The target is the transcription antitermination protein NusB from Actinomycetaceae.

Target sequence: MSNEERTQQRRNNGRKGRSLQRQRALDVLYEADVRGAEHDLASLLEERSQLSPSQQPIQKYGQLIVSTYAEWADDVDSMIEAASPQWALARMSVVDRNLLRIGATELMYLDVPTAIVVKEITALVRDFSTDKAVGFTMGVLNRIAEIRSEETSGRDTSE

Starting binder sequence: NRRREILLNMFEEAYYDYEEDDYYDEDEILDFVLEAVFLQVKGTYSIEEILEVFERAIREIARRR

Computed backbone of the complex, before any changes:
């Protein structure tokens, strides 16, 4: 492994594959959020998918997360707020709300098992936010999974 | 056991999701899978039951290779 690769692995906290692409998705959503550019996510995603001397590009799975969120943002944000009635999205830290957007997108649209989403998102919260946020984000994600299970069961039992 | 089959399915589903990614080695996958399932079920299943079913999941996965 080259010195450049070792340095990049330290920045990634050792993450590989889809775990790394979740981290890259956070980078994109964070940038859009702090710039107030959420309506331009498709353009930002395209830009961050290009090779750059200063950043490693977001790749296929990270692109899928961001593009899926961009398509369904209102539904995802509404689900997060339904699962967190005591805390509006606007009051959450930028890191926390955008990690919840990633996790909720995966739960709602990408068929990722709840156990995986909770483990992966709370690991990112631990690295990039606070220990207090770990329990909060875990609770919200588990609540989203409960709501979806109830909605699916209700629709399945109706004709 | 229906409880144990539910837990076994959680372990196997998580394992194959990480295996499909094909970036982590076996020891990393098993560590992540145990953590992921534990976070979901620690208030519902005993530690002994979790570990017994995890061992069974490992044997089932190995048998299918």
């Amino acid at each position: 492994m080259s010195n450049e690769e070792r340095t990049q692995q330290r920045r990634n906290n050792g993450r590989k594959g889809r775990s790394l692409q979740r981290q890259r998705a956070l980078d994109v959503l964070y940038e859009a959020d702090v710039r107030g550019a959420e309506h331009d996510l498709a353009s930002l995603l395209e830009e961050r998918s290009q090779l750059s001397p200063s950043q490693q590009p977001i790749q296929k799975y990270g692109q899928l997360i961001v593009s899926t969120y961009a398509e369904w943002a209102d539904d995802v944000d509404s689900m997060i707020e339904a699962a967190s009635p005591q805390w509006a999205l606007a009051r959450m830290s930028v890191v926390d709300r955008n990690l919840l957007r990633i996790g909720a997108t995966e739960l709602m649209y990408l068929d990722v098992p709840t156990a995986i989403v909770v483990k992966e998102i709370t690991a990112l919260v631990r690295d990039f936010s606070t220990d207090k946020a770990v329990g909060f984000t875990m609770g919200v994600l588990n609540r989203i999974a409960e709501i979806r299970s109830e909605e699916t069961s209700g629709r399945d039992t109706s004709e | 056991n229906r409880r144990r089959e539910i837990l076994l399915n959680m372990f196997e589903e998580a394992y194959y999701d990480y295996e499909e990614d094909d970036y982590y080695d076996e020891d990393e996958i098993l560590d992540f899978v145990l953590e992921a399932v534990f976070l979901q079920v620690k208030g519902t299943y005993s530690i002994e039951e979790i570990l017994e079913v995890f061992e069974r999941a490992i044997r089932e996965i190995a048998r299918r290779r």

All structures and changes in binding described here are computed predictions, not experimental observations.

## Candidate 1

Tyr18→Trp + Phe32→Leu had a strongly negative predicted effect relative to the starting design, which remained the working design. Tyr18, in the binder's first helix, had rested against target Ile116 and hydrogen-bonded to Glu120, while Phe32, in the second helix, lay against target Lys119. The candidate could not be placed reliably. Tryptophan's bulk or the loss of the phenyl ring may have spoiled the fit.

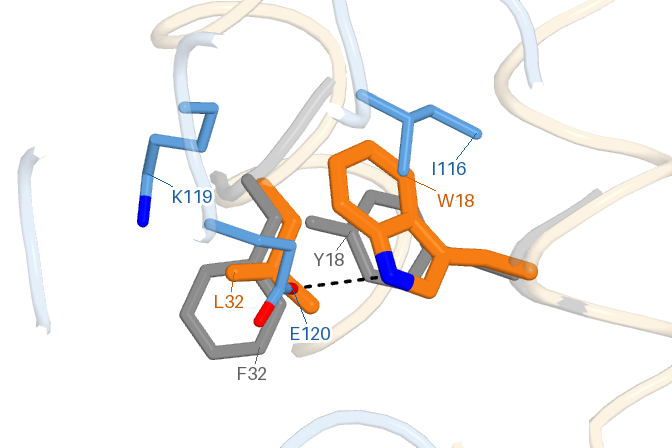
Tyr18→Trp + Phe32→Leu near target Ile116, Lys119 and Glu120, with old side chains gray, new ones orange and target residues blue. In every panel, a dashed line is a polar contact in that particular model; only those that persist from model to model count as bonds in the text.

## Candidate 2

With Glu20→Asn + Asp21→Gln, the binder was expected to be much weaker, and no dependable bound structure emerged. Both positions lie in the first helix. Glu20 had only grazed target Arg18, but Asp21 had nestled against target Gly17 and Arg18 and hydrogen-bonded to the latter's backbone. The longer, neutral glutamine may have been unable to reproduce that close fit.

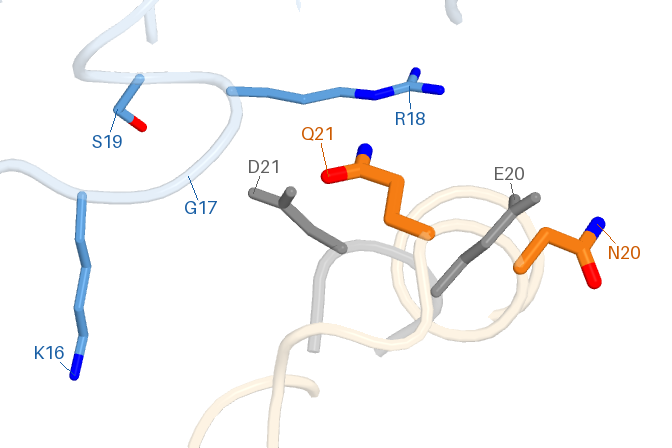
Glu20→Asn + Asp21→Gln beside target Lys16, Gly17, Arg18 and Ser19.

## Candidate 3

The predicted effect of Glu20→Ile + Glu35→Ala was sharply negative. Glu35, in the second helix, had lain along target Lys119, and alanine offers neither its reach nor its complementary charge. Removing two acids may also have reduced attraction to this basic surface, although the binding mode was too uncertain to tell.

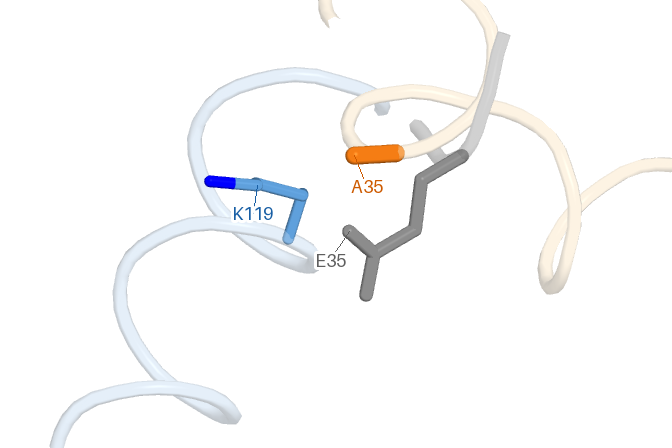
Glu35→Ala near target Lys119, overlaid on the working design's pose.

## Candidate 4

Glu13→Asp + Glu20→Leu was expected to give a weaker binder. Glu13, in the first helix, had leaned on target Pro113, which the shorter aspartate only brushed. Leu20 lost the marginal contact with target Arg18. Since position 13 kept its charge, its reach may have mattered, though neither mutation was tested alone.

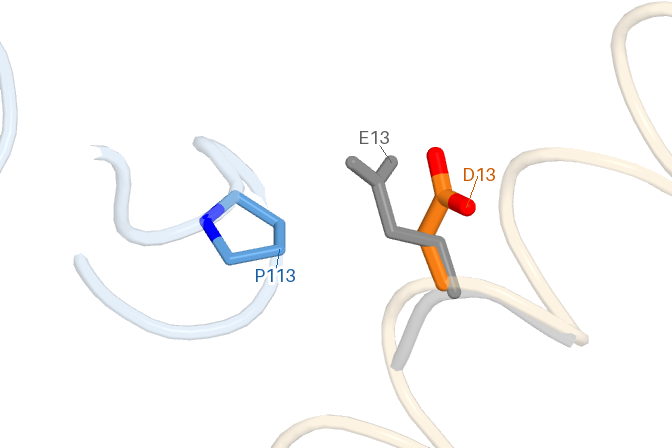
Glu13→Asp next to target Pro113.

## Candidate 5

For Glu13→Pro + Val37→Leu, the predicted effect was heavily negative, with no trustworthy placement on the target. Proline lacks the backbone hydrogen that a helix needs, so it may have distorted the first helix where Glu13 had met target Pro113. Val37, in the second helix, had been only just within reach of target Ala115.

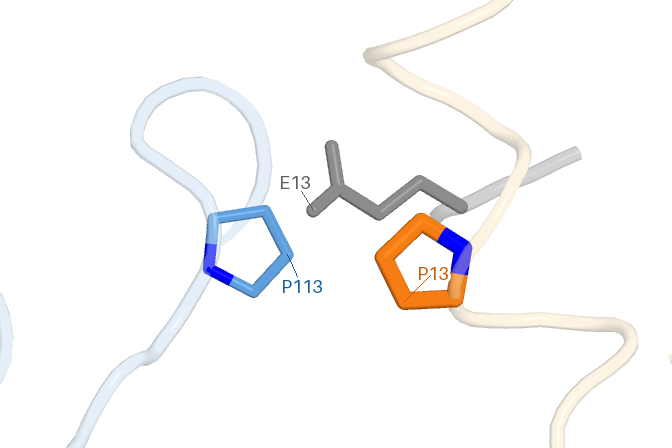
Glu13→Pro by target Pro113, superimposed on the working design's pose.

## Candidate 6

Glu20→Lys + Ala36→Ile produced a candidate expected to bind far more weakly. The complex was too uncertain to yield new contacts. Ala36, in the second helix, had fitted against target Ala115 and Lys119, where a branched side chain could plausibly push the helices apart. The charge reversal at position 20 affected only the fringe of the interface.

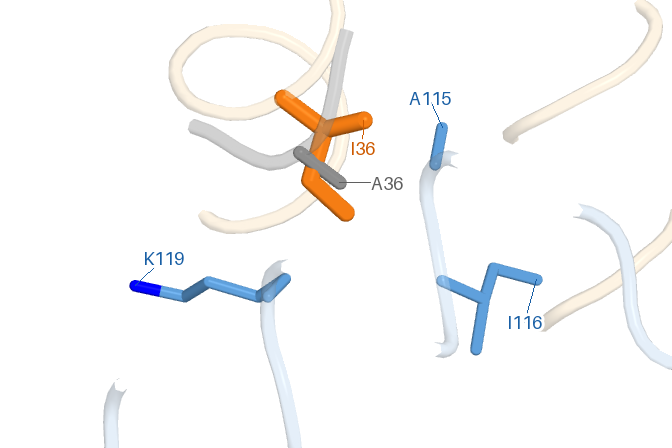
Ala36→Ile among target Ala115, Ile116 and Lys119.

## Candidate 7

Tyr24→Phe + Ala36→Asn also had a large negative predicted effect and left the binding mode unresolved. Tyr24, in the loop between the first two helices, had touched target Lys16 and Ser19, hydrogen-bonding to the former's backbone and to the serine. Phenylalanine keeps the ring without the hydroxyl. Asparagine added bulk and polarity where Ala36 had met target Ala115, so crowding was again a possible cause.

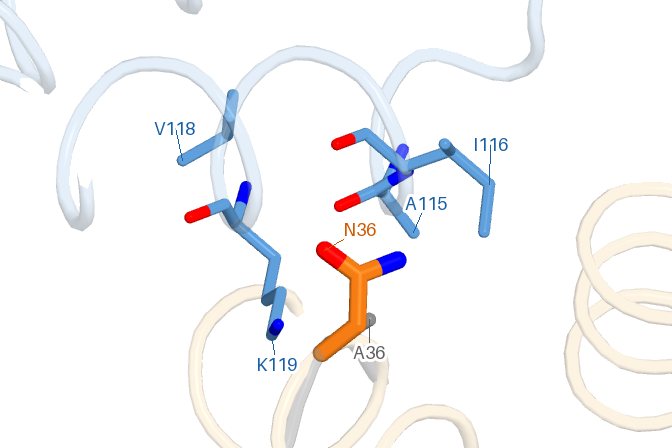
Ala36→Asn near target Ala115, Ile116, Val118 and Lys119, laid over the working design's pose.

## Candidate 8

A weaker binder was expected from Tyr23→Asp + Arg63→Ala. Tyr23, in the binder's loop, had covered target Lys16 and Gly17. Aspartate stayed against Lys16 and formed a backbone hydrogen bond with it but no longer reached Gly17, while binder Asp21 gained a salt bridge to target Arg18. These polar gains apparently did not compensate for the ring. Position 63, in the third helix, had no lasting target contact in either form.

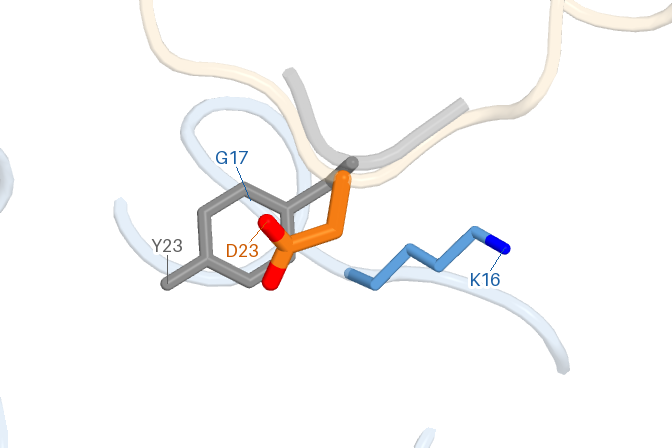
Tyr23→Asp alongside target Lys16 and Gly17.

## Candidate 9

The predicted effect of Ala14→Ile + Glu20→Lys was essentially neutral, and neither mutation was kept. In the first helix, Ala14 had touched target Ile116, and isoleucine reached Ala115 as well. Lys20 made no sustained contact. Binder Asp17 and Asp22 gained backbone-mediated hydrogen bonds with target Arg18, but Asp21 lost its own, and Tyr23 left target Lys16 and Gly17. Gains and losses may have cancelled. The tolerance of Lys20 here pointed to Ile36 as the likelier problem in candidate 6.

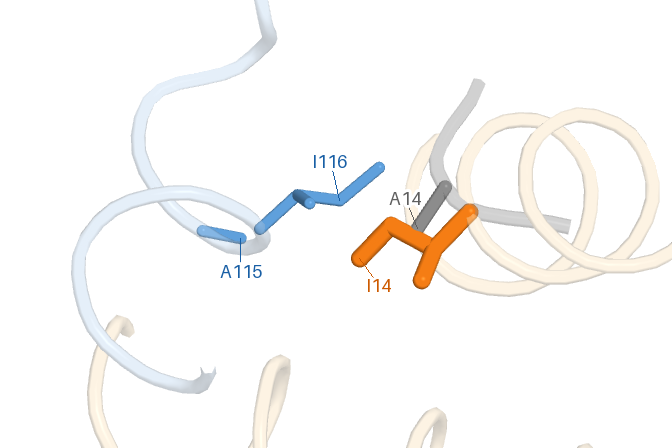
Ala14→Ile facing target Ala115 and Ile116.

## Candidate 10

Glu35→Leu + Ala36→Val was expected to be a far weaker binder, and its position on the target was uncertain. Both original residues had touched target Lys119 from the second helix. Leucine removed the complementary charge, while valine added branching in the apparently tight space by target Ala115. Either could have been responsible.

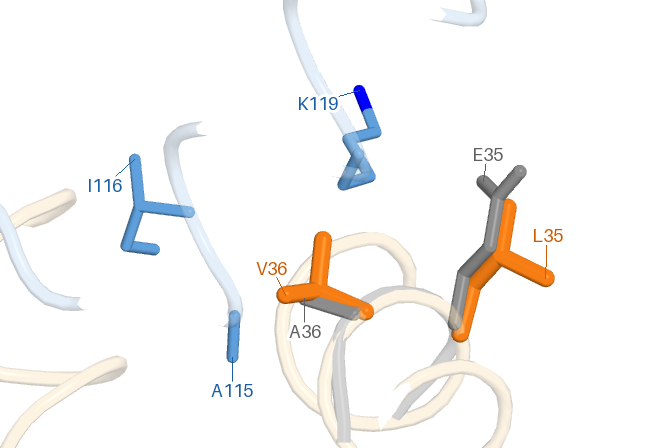
Glu35→Leu + Ala36→Val near target Ala115, Ile116 and Lys119, overlaid on the working design's pose.

## Candidate 11

Ala14→Ser + Gln40→Glu carried a steeply negative predicted effect, without a credible bound structure. Gln40, in the second helix, had rested on target Thr114 and Ala115 and hydrogen-bonded to Asn142. Glutamate has a similar shape but is charged and cannot donate a side-chain hydrogen bond. Serine, meanwhile, put a hydroxyl where Ala14 had faced the nonpolar target Ile116. Both mutations may have made burial more costly.

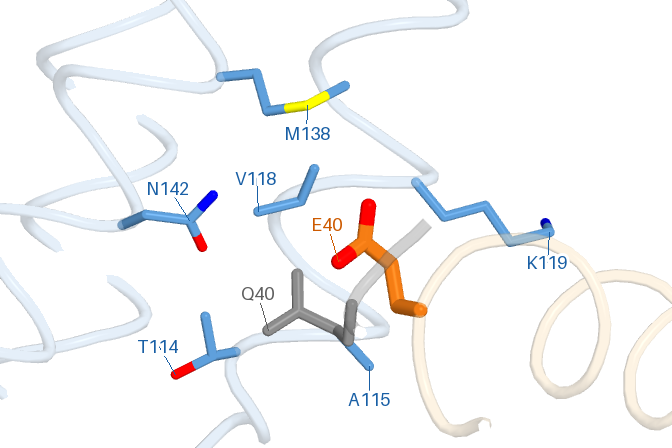
Gln40→Glu with target Thr114, Ala115, Met138 and Asn142 among its neighbors.

## Candidate 12

The candidate bearing Ala14→Leu + Tyr24→Gln was expected to bind much more weakly. No reliable complex was obtained. Glutamine can form hydrogen bonds, but it lacks the flat ring that Tyr24 had set against target Lys16. Leucine branches farther from the backbone than the isoleucine tolerated at position 14, and may have fitted less well against target Ile116.

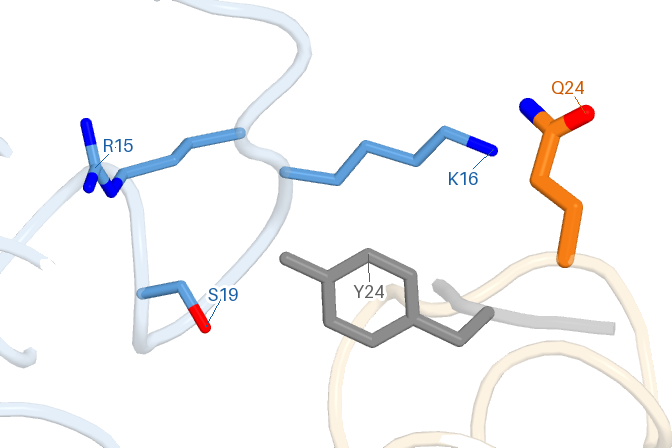
Tyr24→Gln near target Arg15, Lys16 and Ser19, superimposed on the working design's pose.

## Candidate 13

Ala14→Val + Asp17→Val had a positive predicted effect, and this candidate became the working design. Val14 kept the contact with target Ile116. Val17, about one turn along the first helix, touched target Pro113 and Ile116 as aspartate had, but gave up the salt bridge to target Arg18. Covering this hydrophobic patch with nonpolar side chains was probably worth more than the ion pair, although the two valines' contributions could not be separated.

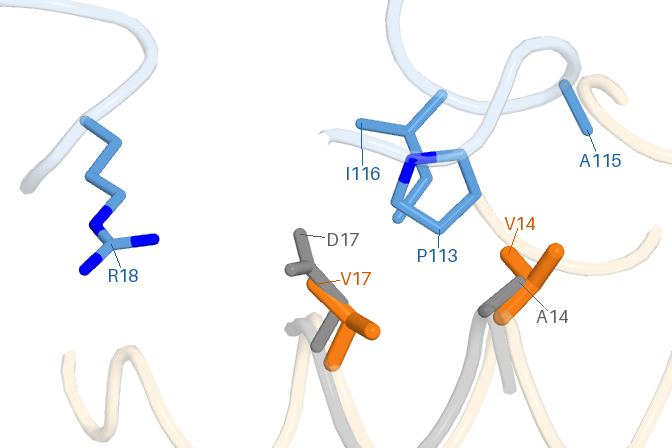
Ala14→Val + Asp17→Val around target Arg18, Pro113, Ala115 and Ile116.

## Candidate 14

Against the new working design, Val14→Ile + Glu28→Asp was expected to be a weaker binder. Ile14 extended beyond target Ile116 to Pro113 and Ala115, but binder Glu13 and Val17 both lost touch with Pro113, suggesting that the larger residue displaced its neighbors. In the second helix, Glu28 had formed a salt bridge with target Lys16, whereas the shorter aspartate made no lasting contact.

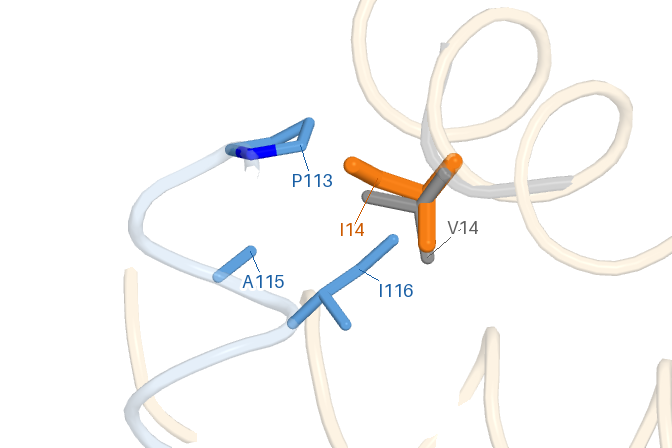
Val14→Ile against target Pro113, Ala115 and Ile116.

## Candidate 15

Tyr18→Arg + Tyr24→Phe was expected to be a stronger binder and became the working design, retaining both valines. Binder Arg18 gave up tyrosine's contact with target Ile116, replaced the hydrogen bond to Glu120 with a salt bridge, and hydrogen-bonded to Ser19, despite lying near the like-charged target Arg22. Phe24 lost tyrosine's hydrogen bonds and its contact with target Ser19 but stayed against Lys16.

Nearby, binder Phe32 gained contacts with target Ile116 and Glu120, and Tyr23 formed a backbone hydrogen bond with target Lys16. The charge pairing and repacking may together explain the gain. The hydroxyl at position 24 was dispensable here, which cast more suspicion on Asn36 in candidate 7.

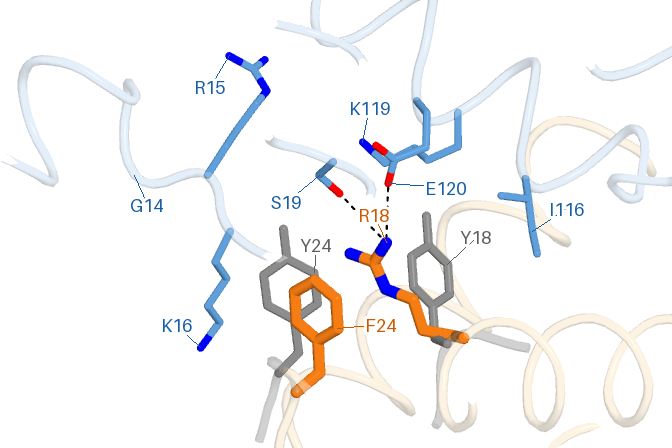
Tyr18→Arg + Tyr24→Phe with target Lys16, Ser19, Ile116, Lys119 and Glu120.

## Candidate 16

The predicted effect of Arg18→Leu + Asp21→Glu was strongly negative, and the binder could not be positioned with any certainty. Leucine cannot make the polar links that binder Arg18 had formed with target Ser19 and Glu120. Glutamate also lengthened the side chain that had fitted against target Gly17 and the backbone of target Arg18.

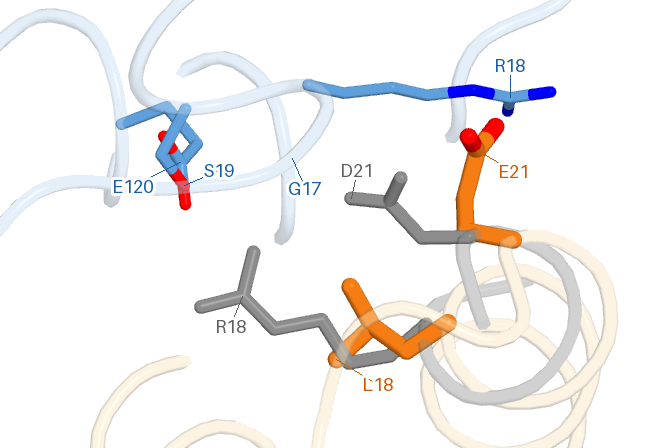
Arg18→Leu + Asp21→Glu near target Gly17, Arg18, Ser19 and Glu120, laid over the working design's pose.

## Candidate 17

Asp21→Glu + Phe24→Glu gave a candidate expected to be much weaker. Glu21 still touched target Arg18 and gained a salt bridge to target Arg22, but lost aspartate's backbone hydrogen bond and its contact with target Gly17. Glu24 only skimmed target Lys16, and binder Tyr23 slipped off Gly17. Close fit to this target loop appeared to matter more than extra opposite charge.

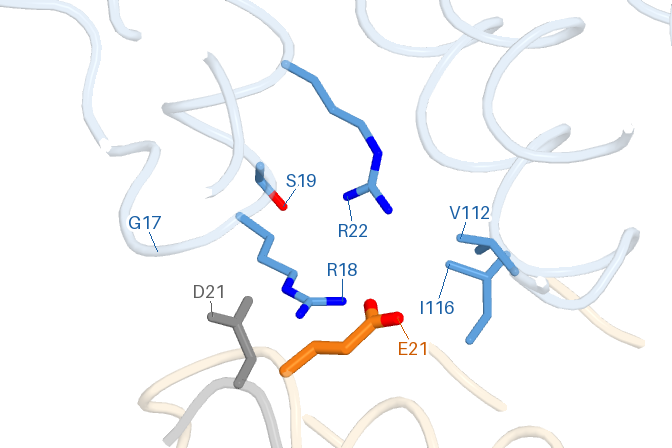
Asp21→Glu beside target Gly17, Arg18, Ser19 and Arg22.

## Candidate 18

For Ala36→Gly + Leu39→Lys, the predicted effect was large and negative, with no dependable binding mode. Glycine removed the methyl group that had met target Ala115 and Lys119, and may have loosened the second helix. Lysine brought a positive charge to the spot where Leu39 had rested on target Lys119, inviting repulsion.

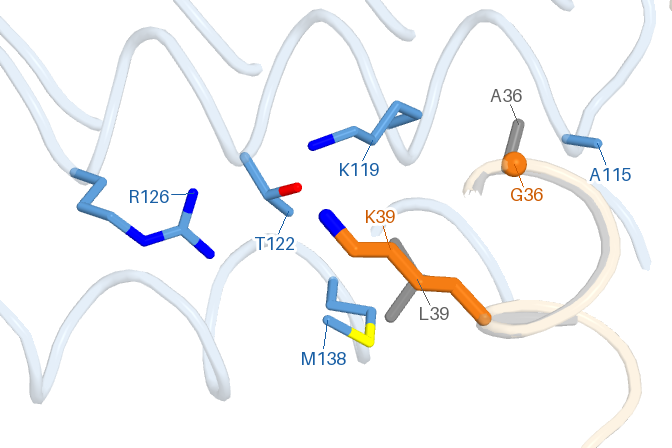
Ala36→Gly + Leu39→Lys near target Ala115, Lys119, Thr122 and Arg126, overlaid on the working design's pose.

## The final design and what the target favored

Candidate 15 was the best overall, carrying Ala14→Val + Asp17→Val + Tyr18→Arg + Tyr24→Phe. It was expected to be a much stronger binder than the starting design, and its interface was predicted with confidence.

Final binder sequence: NRRREILLNMFEEVYYVREEDDYFDEDEILDFVLEAVFLQVKGTYSIEEILEVFERAIREIARRR

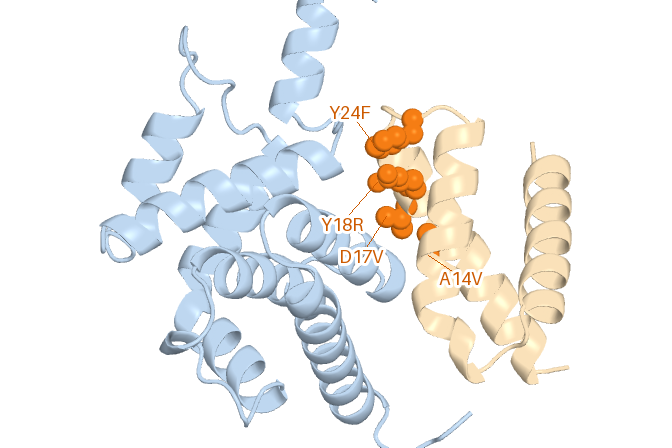
The whole final complex, with the target pale blue, the binder pale orange and the side chains that differ from the start as orange spheres.

Mutations always came in pairs, so preferences at single positions remain inferences. On the first helix, the predictions favored compact nonpolar residues, Val14 and Val17, over the target's Pro113 and Ile116 patch, with the long Glu13 at its edge. They favored arginine at binder position 18 to link target Ser19 and Glu120.

Along the target's Lys16 to Arg18 stretch, the preferred arrangement was a short Asp21 bonding to the backbone, aromatic rings at binder positions 23 and 24, and a Glu28 long enough to pair with Lys16. On the second helix, Phe32, Glu35, Ala36 and Leu39 surrounded target Lys119, with Glu35 forming a salt bridge to it in the final design, while the neutral amide of Gln40 bonded to target Asn142.

The predictions argued against replacing Ala36 with anything larger or with glycine, lengthening Asp21, exchanging the loop's rings for polar side chains, or putting proline in the first helix. Removing the acid or adding a positive charge beside target Lys119 was also disfavored. Overall, they rewarded close shape matching with a few well-placed charges, and an extra salt bridge did not make up for lost packing.